# Designing a minibinder for a VanZ-like domain-containing protein

The target, a VanZ-like domain-containing protein from the FCB group (possibly one domain of it): MTRRLLKRAFPLLVAAGIFYLSHQPSLMVVPPLFPHQDKVLHMAEYFLLIVAMFVNRDLYRGRRLPSVLFTIGMLYALSDEIHQSFIPGRDCSPLDLAADAAGLAAGLAVCLSYSRKHGGPA

The starting binder, 70 residues long: DDLDFDKKFLKIQKKVAKKLKKKLKKKGASPNAIKMIEWYEKFVDPNEDYLDDDDDDEYVDKLVDIILSV

Predicted complex (target, then binder):
């Protein structure tokens, strides 16, 4: 029971972490190490989010799992970017949302490949 | 069968984006935020014209309200 609750909490905790980072007044939480690091961070955050949601795929037992997960992730990304744009010193752009989408797509592709390779064990 | 399900998701996202754009302009959102929503609207376009279908499911309005709330 407790381990199942932790599994269910995983995507919520990832989403909370994304929200927290987006609402910081500065990007200094992660020191700049290379160009476009902020776009890579966007992709990594949303990669992790869809992986976390895929771990909970038993909740979505339908033939359209990829569509459901990508839609949920995109709507969350849109909400998060909008809220970020109202934080003083922060803004958003189509490139930010595109990076979010790329992370979601990459994570989904990896999860689907994993599922094919390990079709027996979930 | 399940193709209608995928089109439904795209329609929902497009409707959400249109309503968000209108409300965000009234809230004084930055030009970059409006450009982002316009990009999203085109990204989720189902390649069908449902632009004038305003007999919407109530959940579209709820989703927009959730997105605009903190």
């Amino acid at each position: 029971m407790t381990r199942r609750l932790l599994k269910r909490a995983f995507p919520l905790l990832v989403a909370a972490g994304i929200f927290y980072l987006s609402h910081q007044p500065s990007l200094m939480v992660v020191p700049p190490l290379f160009p476009h690091q902020d776009k890579v961070l966007h992709m990594a955050e949303y990669f992790l989010l869809i992986v976390a949601m895929f771990v909970n795929r038993d909740l979505y037992r339908g033939r359209r799992l990829p569509s459901v997960l990508f839609t949920i992730g995109m709507l969350y990304a849109l909400s998060d970017e909008i809220h970020q744009s109202f934080i003083p010193g922060r803004d958003c752009s189509p490139l930010d949302l595109a990076a979010d989408a790329a992370g979601l797509a990459a994570g989904l592709a990896v999860c689907l490949s994993y599922s094919r390779k390990h079709g027996g064990p979930a | 069968d399940d193709l209608d399900f995928d089109k439904k998701f795209l329609k929902i996202q497009k409707k959400v984006a249109k309503k968000l754009k209108k409300k965000l302009k009234k809230k004084g959102a930055s030009p970059n935020a409006i450009k982002m929503i316009e990009w999203y609207e085109k990204f989720v376009d189902p390649n069908e014209d449902y632009l004038d279908d305003d007999d919407d499911d109530e959940y579209v309005d709820k989703l927009v309200d959730i997105i605009l709330s903190v």

The site is a largely hydrophobic helical surface that includes target Val68, Phe70, Met74, Leu78, Ile82 and Leu97, with charged Arg64 and Asp91 in adjoining loops. The three-helix binder meets it mainly through helices 1 and 2. All structures and outcomes here are computed, not measured.

Each candidate is made from, and compared with, the best design so far, called the working design. Mutations are always in the binder.

## L24K/F43Y

Problem: Leu24 in helix 1 rests on target Ile82 and Phe86, and Phe43 in helix 2 on target Phe70 and Met74. What happens when both become more polar?

Solution: The candidate ranks far lower, and its placement on the target is uncertain. A charge and a hydroxyl may sit poorly against these oily patches, though either mutation could be responsible.

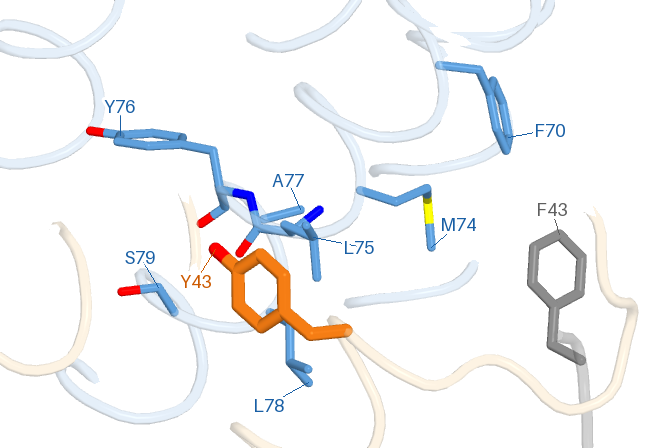
F43Y laid onto the earlier pose near target Phe70, Met74 and Leu78, with the old side chain gray, the new one orange and target residues blue. The close-ups each come from a single predicted structure, whose polar contacts are dashed; the text goes by what most predictions agree on, which may be fewer bonds.

## A33V

Problem: Ala33 in helix 2 grazes target Ser85 and Cys92. How does valine compare?

Solution: It ranks higher, and A33V enters the working design. Val33 packs on target Cys92, probably filling space that alanine leaves empty. The binder also shifts, bringing Met36 onto target Leu78 while Leu20 leaves it, so the benefit may not be purely local.

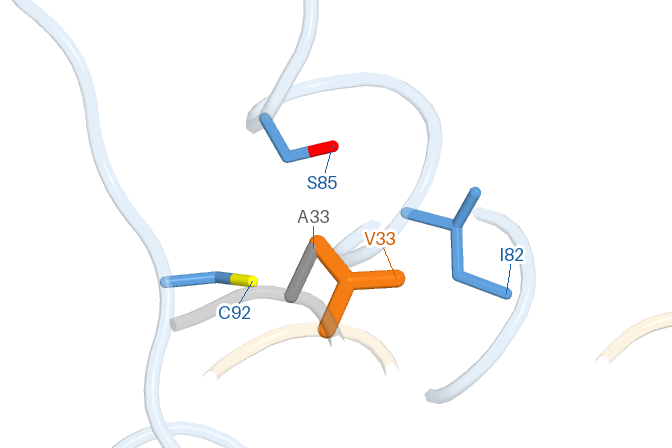
A33V beside target Ile82, Ser85 and Cys92.

## L24M/N32Y/F43M

Problem: Leu24 contacts target Ile82, Asn32 in helix 2 hydrogen-bonds to the backbone of target Cys92, and Phe43 lies on target Phe70 and Met74. What do methionines and a tyrosine do here?

Solution: Together they rank far lower. Tyr32 packs on target Cys92 and Pro94 but lacks the hydrogen bond. Met24 only brushes target Ile82, and Met43 keeps target Phe70 while losing Met74. Any of these losses could matter.

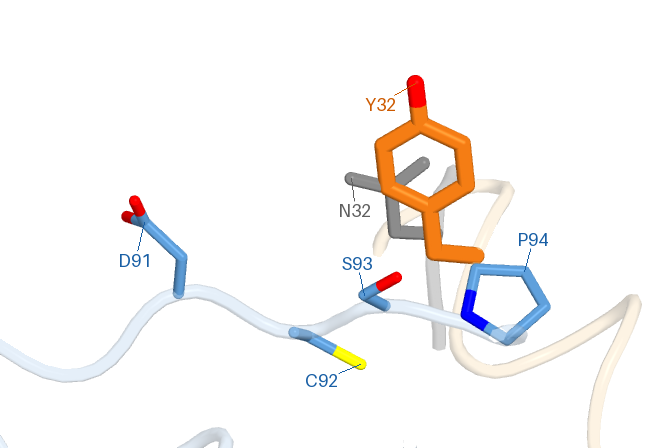
N32Y with target Asp91, Cys92, Ser93 and Pro94.

## V33W/Y59H

Problem: Val33 sits on target Cys92, and Tyr59 in helix 3 on target Pro66, Ser67 and Leu108. How do tryptophan and histidine fare?

Solution: This pair ranks far lower, with no reliable bound arrangement. Tryptophan may overfill a space that suits valine, but its effect cannot be separated from that of histidine.

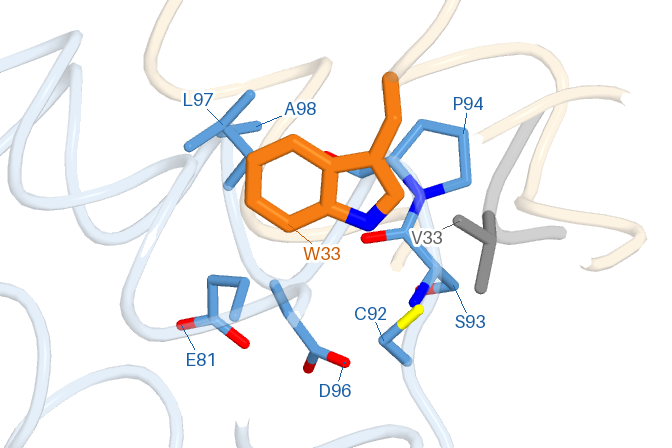
V33W laid onto the earlier pose near target Glu81, Cys92 and Leu97.

## Q13L/Y59F

Problem: Gln13 in helix 1 lightly touches target Thr71, while Tyr59 still meets target Pro66, Ser67 and Leu108. What follows from removing their polar groups?

Solution: The change is expected to hurt. Phe59 keeps the same partners, and Leu13 only skims target Thr71 and Leu75. Elsewhere, Val33 leaves target Cys92 and Met36 leaves target Leu78 and Ile82, which may outweigh the added hydrophobicity.

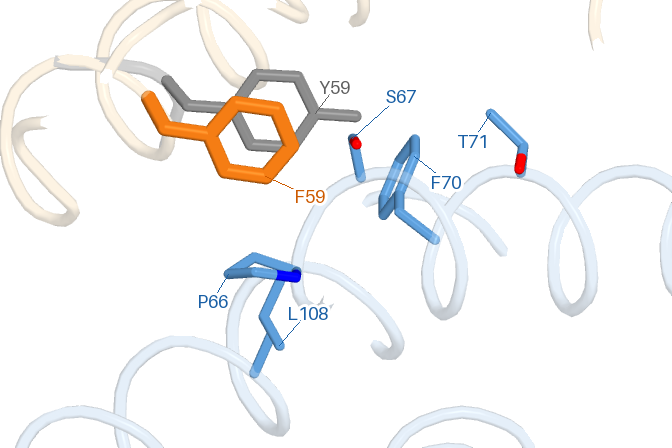
Y59F with target Pro66, Ser67, Phe70 and Leu108.

## K35R

Problem: Lys35 in helix 2 leans on target Pro94. Does the kind of positive side chain matter?

Solution: The ranking is about the same, so the working design keeps lysine. Arg35 makes only slight contact with target Pro94, which offers no charge for either residue to pair with.

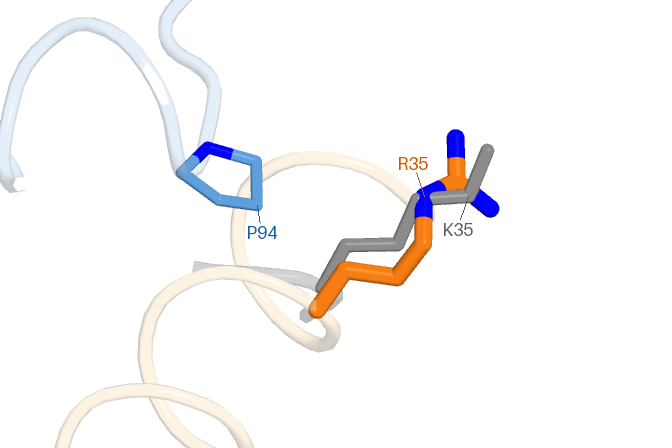
K35R next to target Pro94.

## D1S/F9L

Problem: Asp1, at the binder's tip, has no steady target partner, and Phe9 in helix 1 packs on target Ile72. What is the effect of two smaller residues?

Solution: The candidate ranks higher, and both mutations carry forward. Ser1 forms a backbone hydrogen bond to target Arg63, Leu9 settles on target Ser67 and Val68, and Phe5 gains target Arg64 and Val68. Helix 1 may seat better, though neither mutation is tested alone.

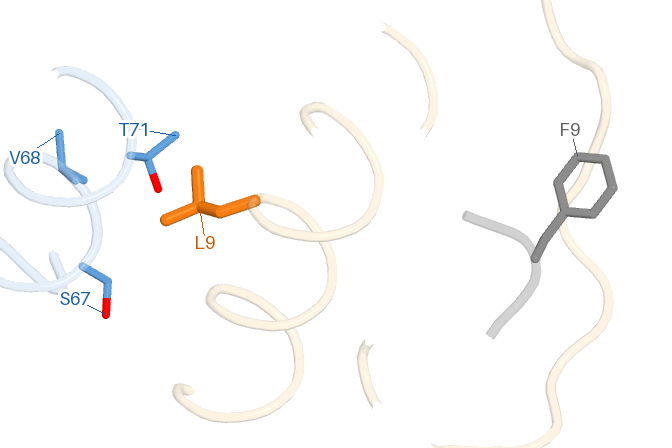
F9L near target Ser67, Val68 and Thr71, with the old binder laid onto the new pose.

## I37V/Y59L

Problem: Ile37 in helix 2 grazes target Leu78 and Ile82, and Tyr59 now has no steady target contact. What does trimming both do?

Solution: It is expected to help, and the working design takes both. The contacts do not explain why: Val37 grazes the same residues, Leu59 has no steady partner, and Gln13 loses target Leu75.

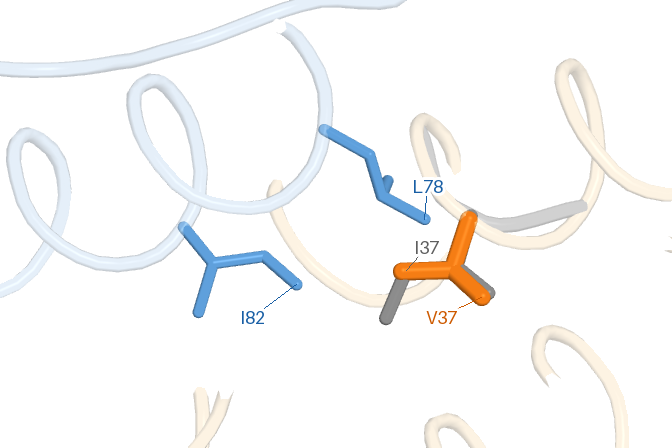
I37V beside target Leu78 and Ile82.

## V37P/I67F/L68S

Problem: Val37 lies at the edge of target Leu78 and Ile82. In helix 3, Ile67 packs on target Ser79 and makes a backbone hydrogen bond to His83, which binder Leu68 brushes. How does replacing all three turn out?

Solution: The candidate ranks far lower and finds no convincing pose. Proline lacks a backbone NH and could distort helix 2, although the helix 3 mutations may also contribute.

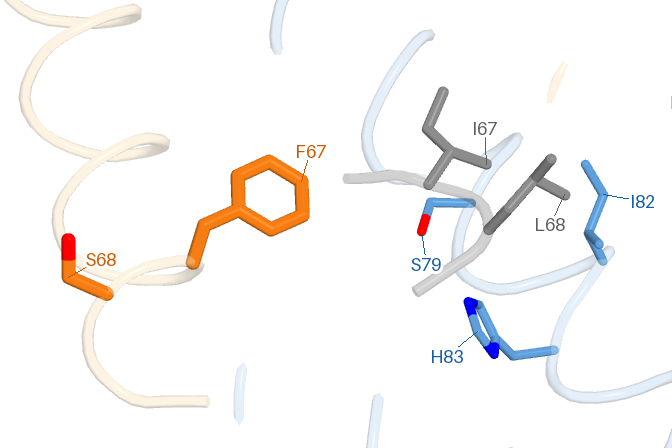
I67F and L68S laid onto the earlier pose near target Ser79, Ile82 and His83.

## K35E/D49N/D56Y

Problem: Lys35 now only grazes target Pro94, while Asp49 in a loop and Asp56 in helix 3 have no steady partners. What comes of changing these charged residues?

Solution: The combination ranks higher and becomes the working design. Tyr56 spreads across target Pro66, Phe70, Ala105, Leu108, Ala109 and Leu112, a nonpolar patch better suited to a ring than to a carboxylate. Glu35 packs on target Pro94, Asn49 stays free, and Asp54 gains a salt bridge to target Arg64, while Ile67 leaves target Ser79 and His83. Tyr56 is a plausible main contributor, but it is not isolated.

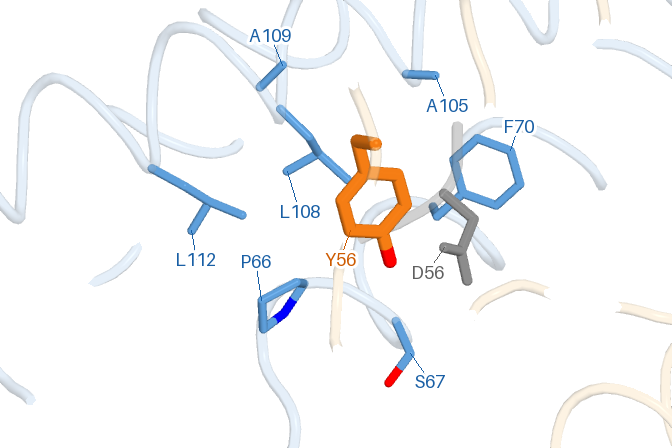
D56Y among target Pro66, Phe70, Ala105, Leu108, Ala109 and Leu112, with the old binder laid onto the new pose.

## A29K

Problem: Ala29, in the loop before helix 2, just reaches target Phe86. What does a long, charged side chain do there?

Solution: A29K ranks far lower. Lys29 packs on target Phe86, but Leu24 loses that contact, Tyr56 leaves target Pro66, and the Asp54 salt bridge disappears. The extra bulk may displace the binder.

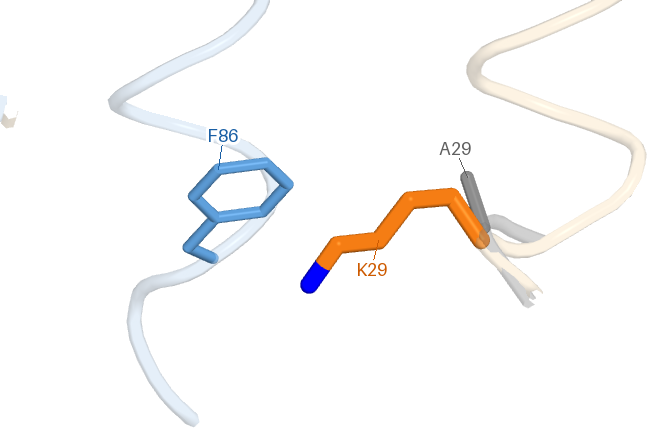
A29K beside target Phe86.

## E35I/Y40I/V60W

Problem: Glu35 contacts target Pro94, Tyr40 in helix 2 covers target Met74, Leu78 and Leu97, and Val60 in helix 3 meets target Ala105 and Ala106. How do new hydrophobic shapes compare?

Solution: They rank far lower, and no dependable pose emerges. Isoleucine may lack the reach of Tyr40, and tryptophan may crowd the target's alanines, but the individual effects are unknown.

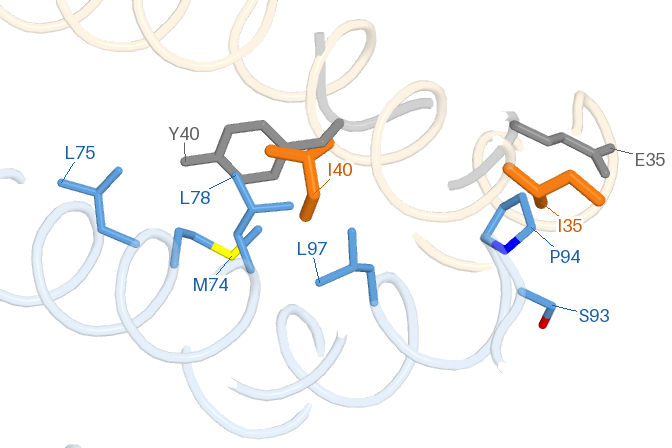
Y40I and E35I laid onto the earlier pose near target Met74, Leu78, Pro94 and Leu97.

## V37Y

Problem: Val37 now packs on target Ile82. What if it becomes aromatic?

Solution: Tyrosine is expected to hurt considerably. It finds no steady partner, and Leu20, Leu24 and Met36 lose target Leu78, Phe86 and Ile82, respectively. The ring is probably too large for this position.

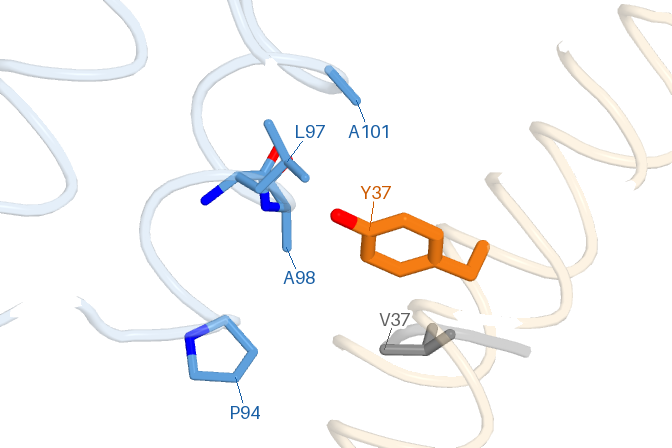
V37Y with target Pro94, Leu97, Ala98 and Ala101, and the old binder laid onto the new pose.

## L9Y/A29L/D57E

Problem: Leu9 rests on target Ser67 and Val68, Ala29 brushes target Phe86, and Asp57 in helix 3 brushes target Ala109. What happens when each grows?

Solution: The result ranks far lower. Tyr9 adds target Thr71, Leu29 packs on target Phe86, and Glu57 still only skims target Ala109. However, Ser1 loses its hydrogen bond and Phe5 leaves target Val68. Bulk at position 9 or 29 may unseat helix 1.

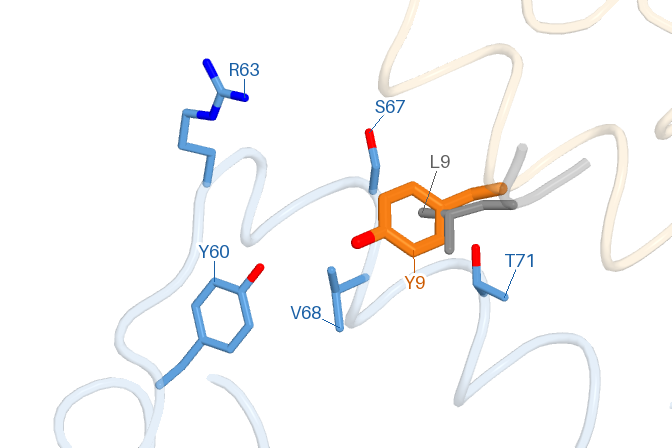
L9Y near target Ser67, Val68 and Thr71.

## M36R/Y56H/V70L

Problem: Met36 in helix 2 nestles among target Glu81, Ile82, Cys92, Ser93 and Leu97. Tyr56 covers the patch around target Leu108, and terminal Val70 touches target Leu95. How do arginine, histidine and leucine fare?

Solution: This candidate ranks far lower. Arg36 forms a salt bridge and a backbone hydrogen bond with target Glu81, but gives up Ile82, Ser93 and Leu97. His56 retains only target Leu108 and Ala109, and Leu70 has no steady contact. The polar gains apparently cannot repay the lost packing.

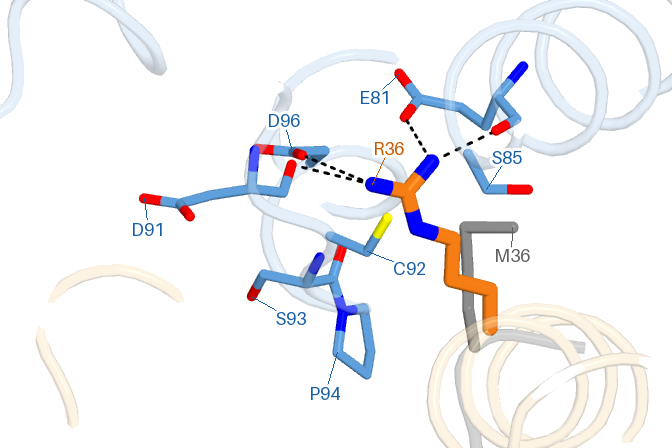
M36R with target Glu81, Ser85, Cys92 and Ser93.

## M36F

Problem: Met36 occupies that same pocket between target Glu81 and Leu97. How does a nonpolar ring compare?

Solution: M36F ranks far lower, leaving the binder's position unresolved. Hydrophobicity alone seems insufficient, and the pocket probably needs methionine's slim, flexible shape.

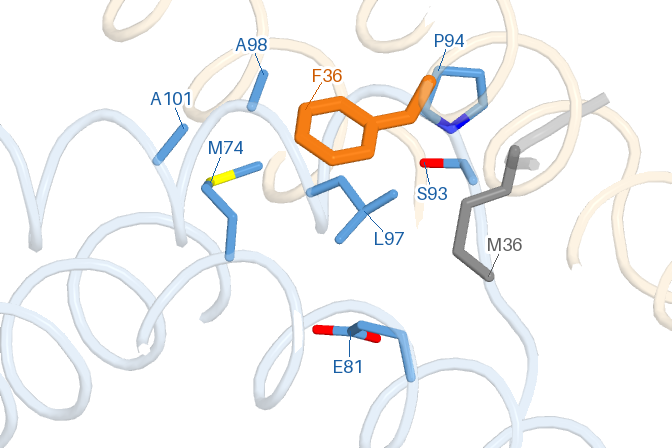
M36F laid onto the earlier pose near target Glu81, Ser93, Pro94 and Leu97.

## The resulting design

The best design carries D1S/F9L/A33V/K35E/I37V/D49N/D56Y/Y59L. It ranks far higher than the start, and its interface is predicted with confidence.

Its sequence: SDLDFDKKLLKIQKKVAKKLKKKLKKKGASPNVIEMVEWYEKFVDPNENYLDDDDYDELVDKLVDIILSV

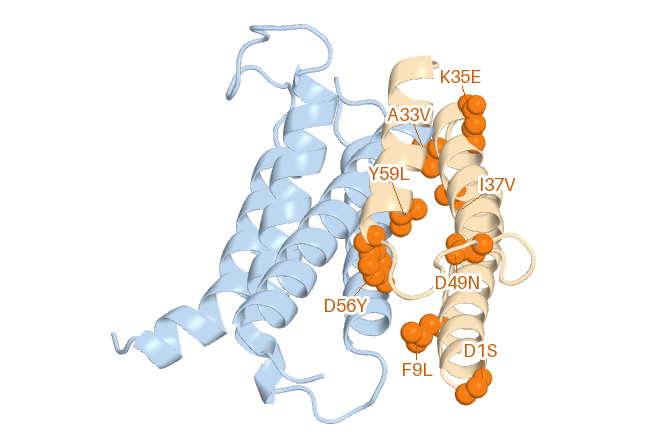
The whole final complex, with the target pale blue, the binder pale orange and side chains that differ from the start as orange spheres.

## What this target wants

The predictions favor a closely fitted hydrophobic center on binder helix 2. Flexible Met36 reaches target Ile82 and Leu97, with compact valines at 33 and 37 against target Cys92 and Ile82. Aromatic Trp39, Tyr40 and Phe43 cover the surface from target Pro94 and Leu97 to Met74 and Phe70.

On helix 1, the favored design places Leu9 on target Val68, Leu20 on target Leu78, and Leu24 on target Ile82 and Phe86. On helix 3, it lays Tyr56 over the patch around target Leu108, while aliphatic Leu59, Val60 and Leu63 meet an alanine-rich face. Polar contacts hold the edges: Asp2 pairs with target Arg63, Asp6 and Asp54 with target Arg64, and Asn32 with target Asp91. Many of these preferences rest on modelled contacts or combined mutations.

The clearest things to avoid, each tested alone, are lysine at 29, phenylalanine at 36 and tyrosine at 37. More tentatively, the predictions disfavor tryptophan at 33 or 60, proline in helix 2, and any new contact bought at the cost of existing hydrophobic packing.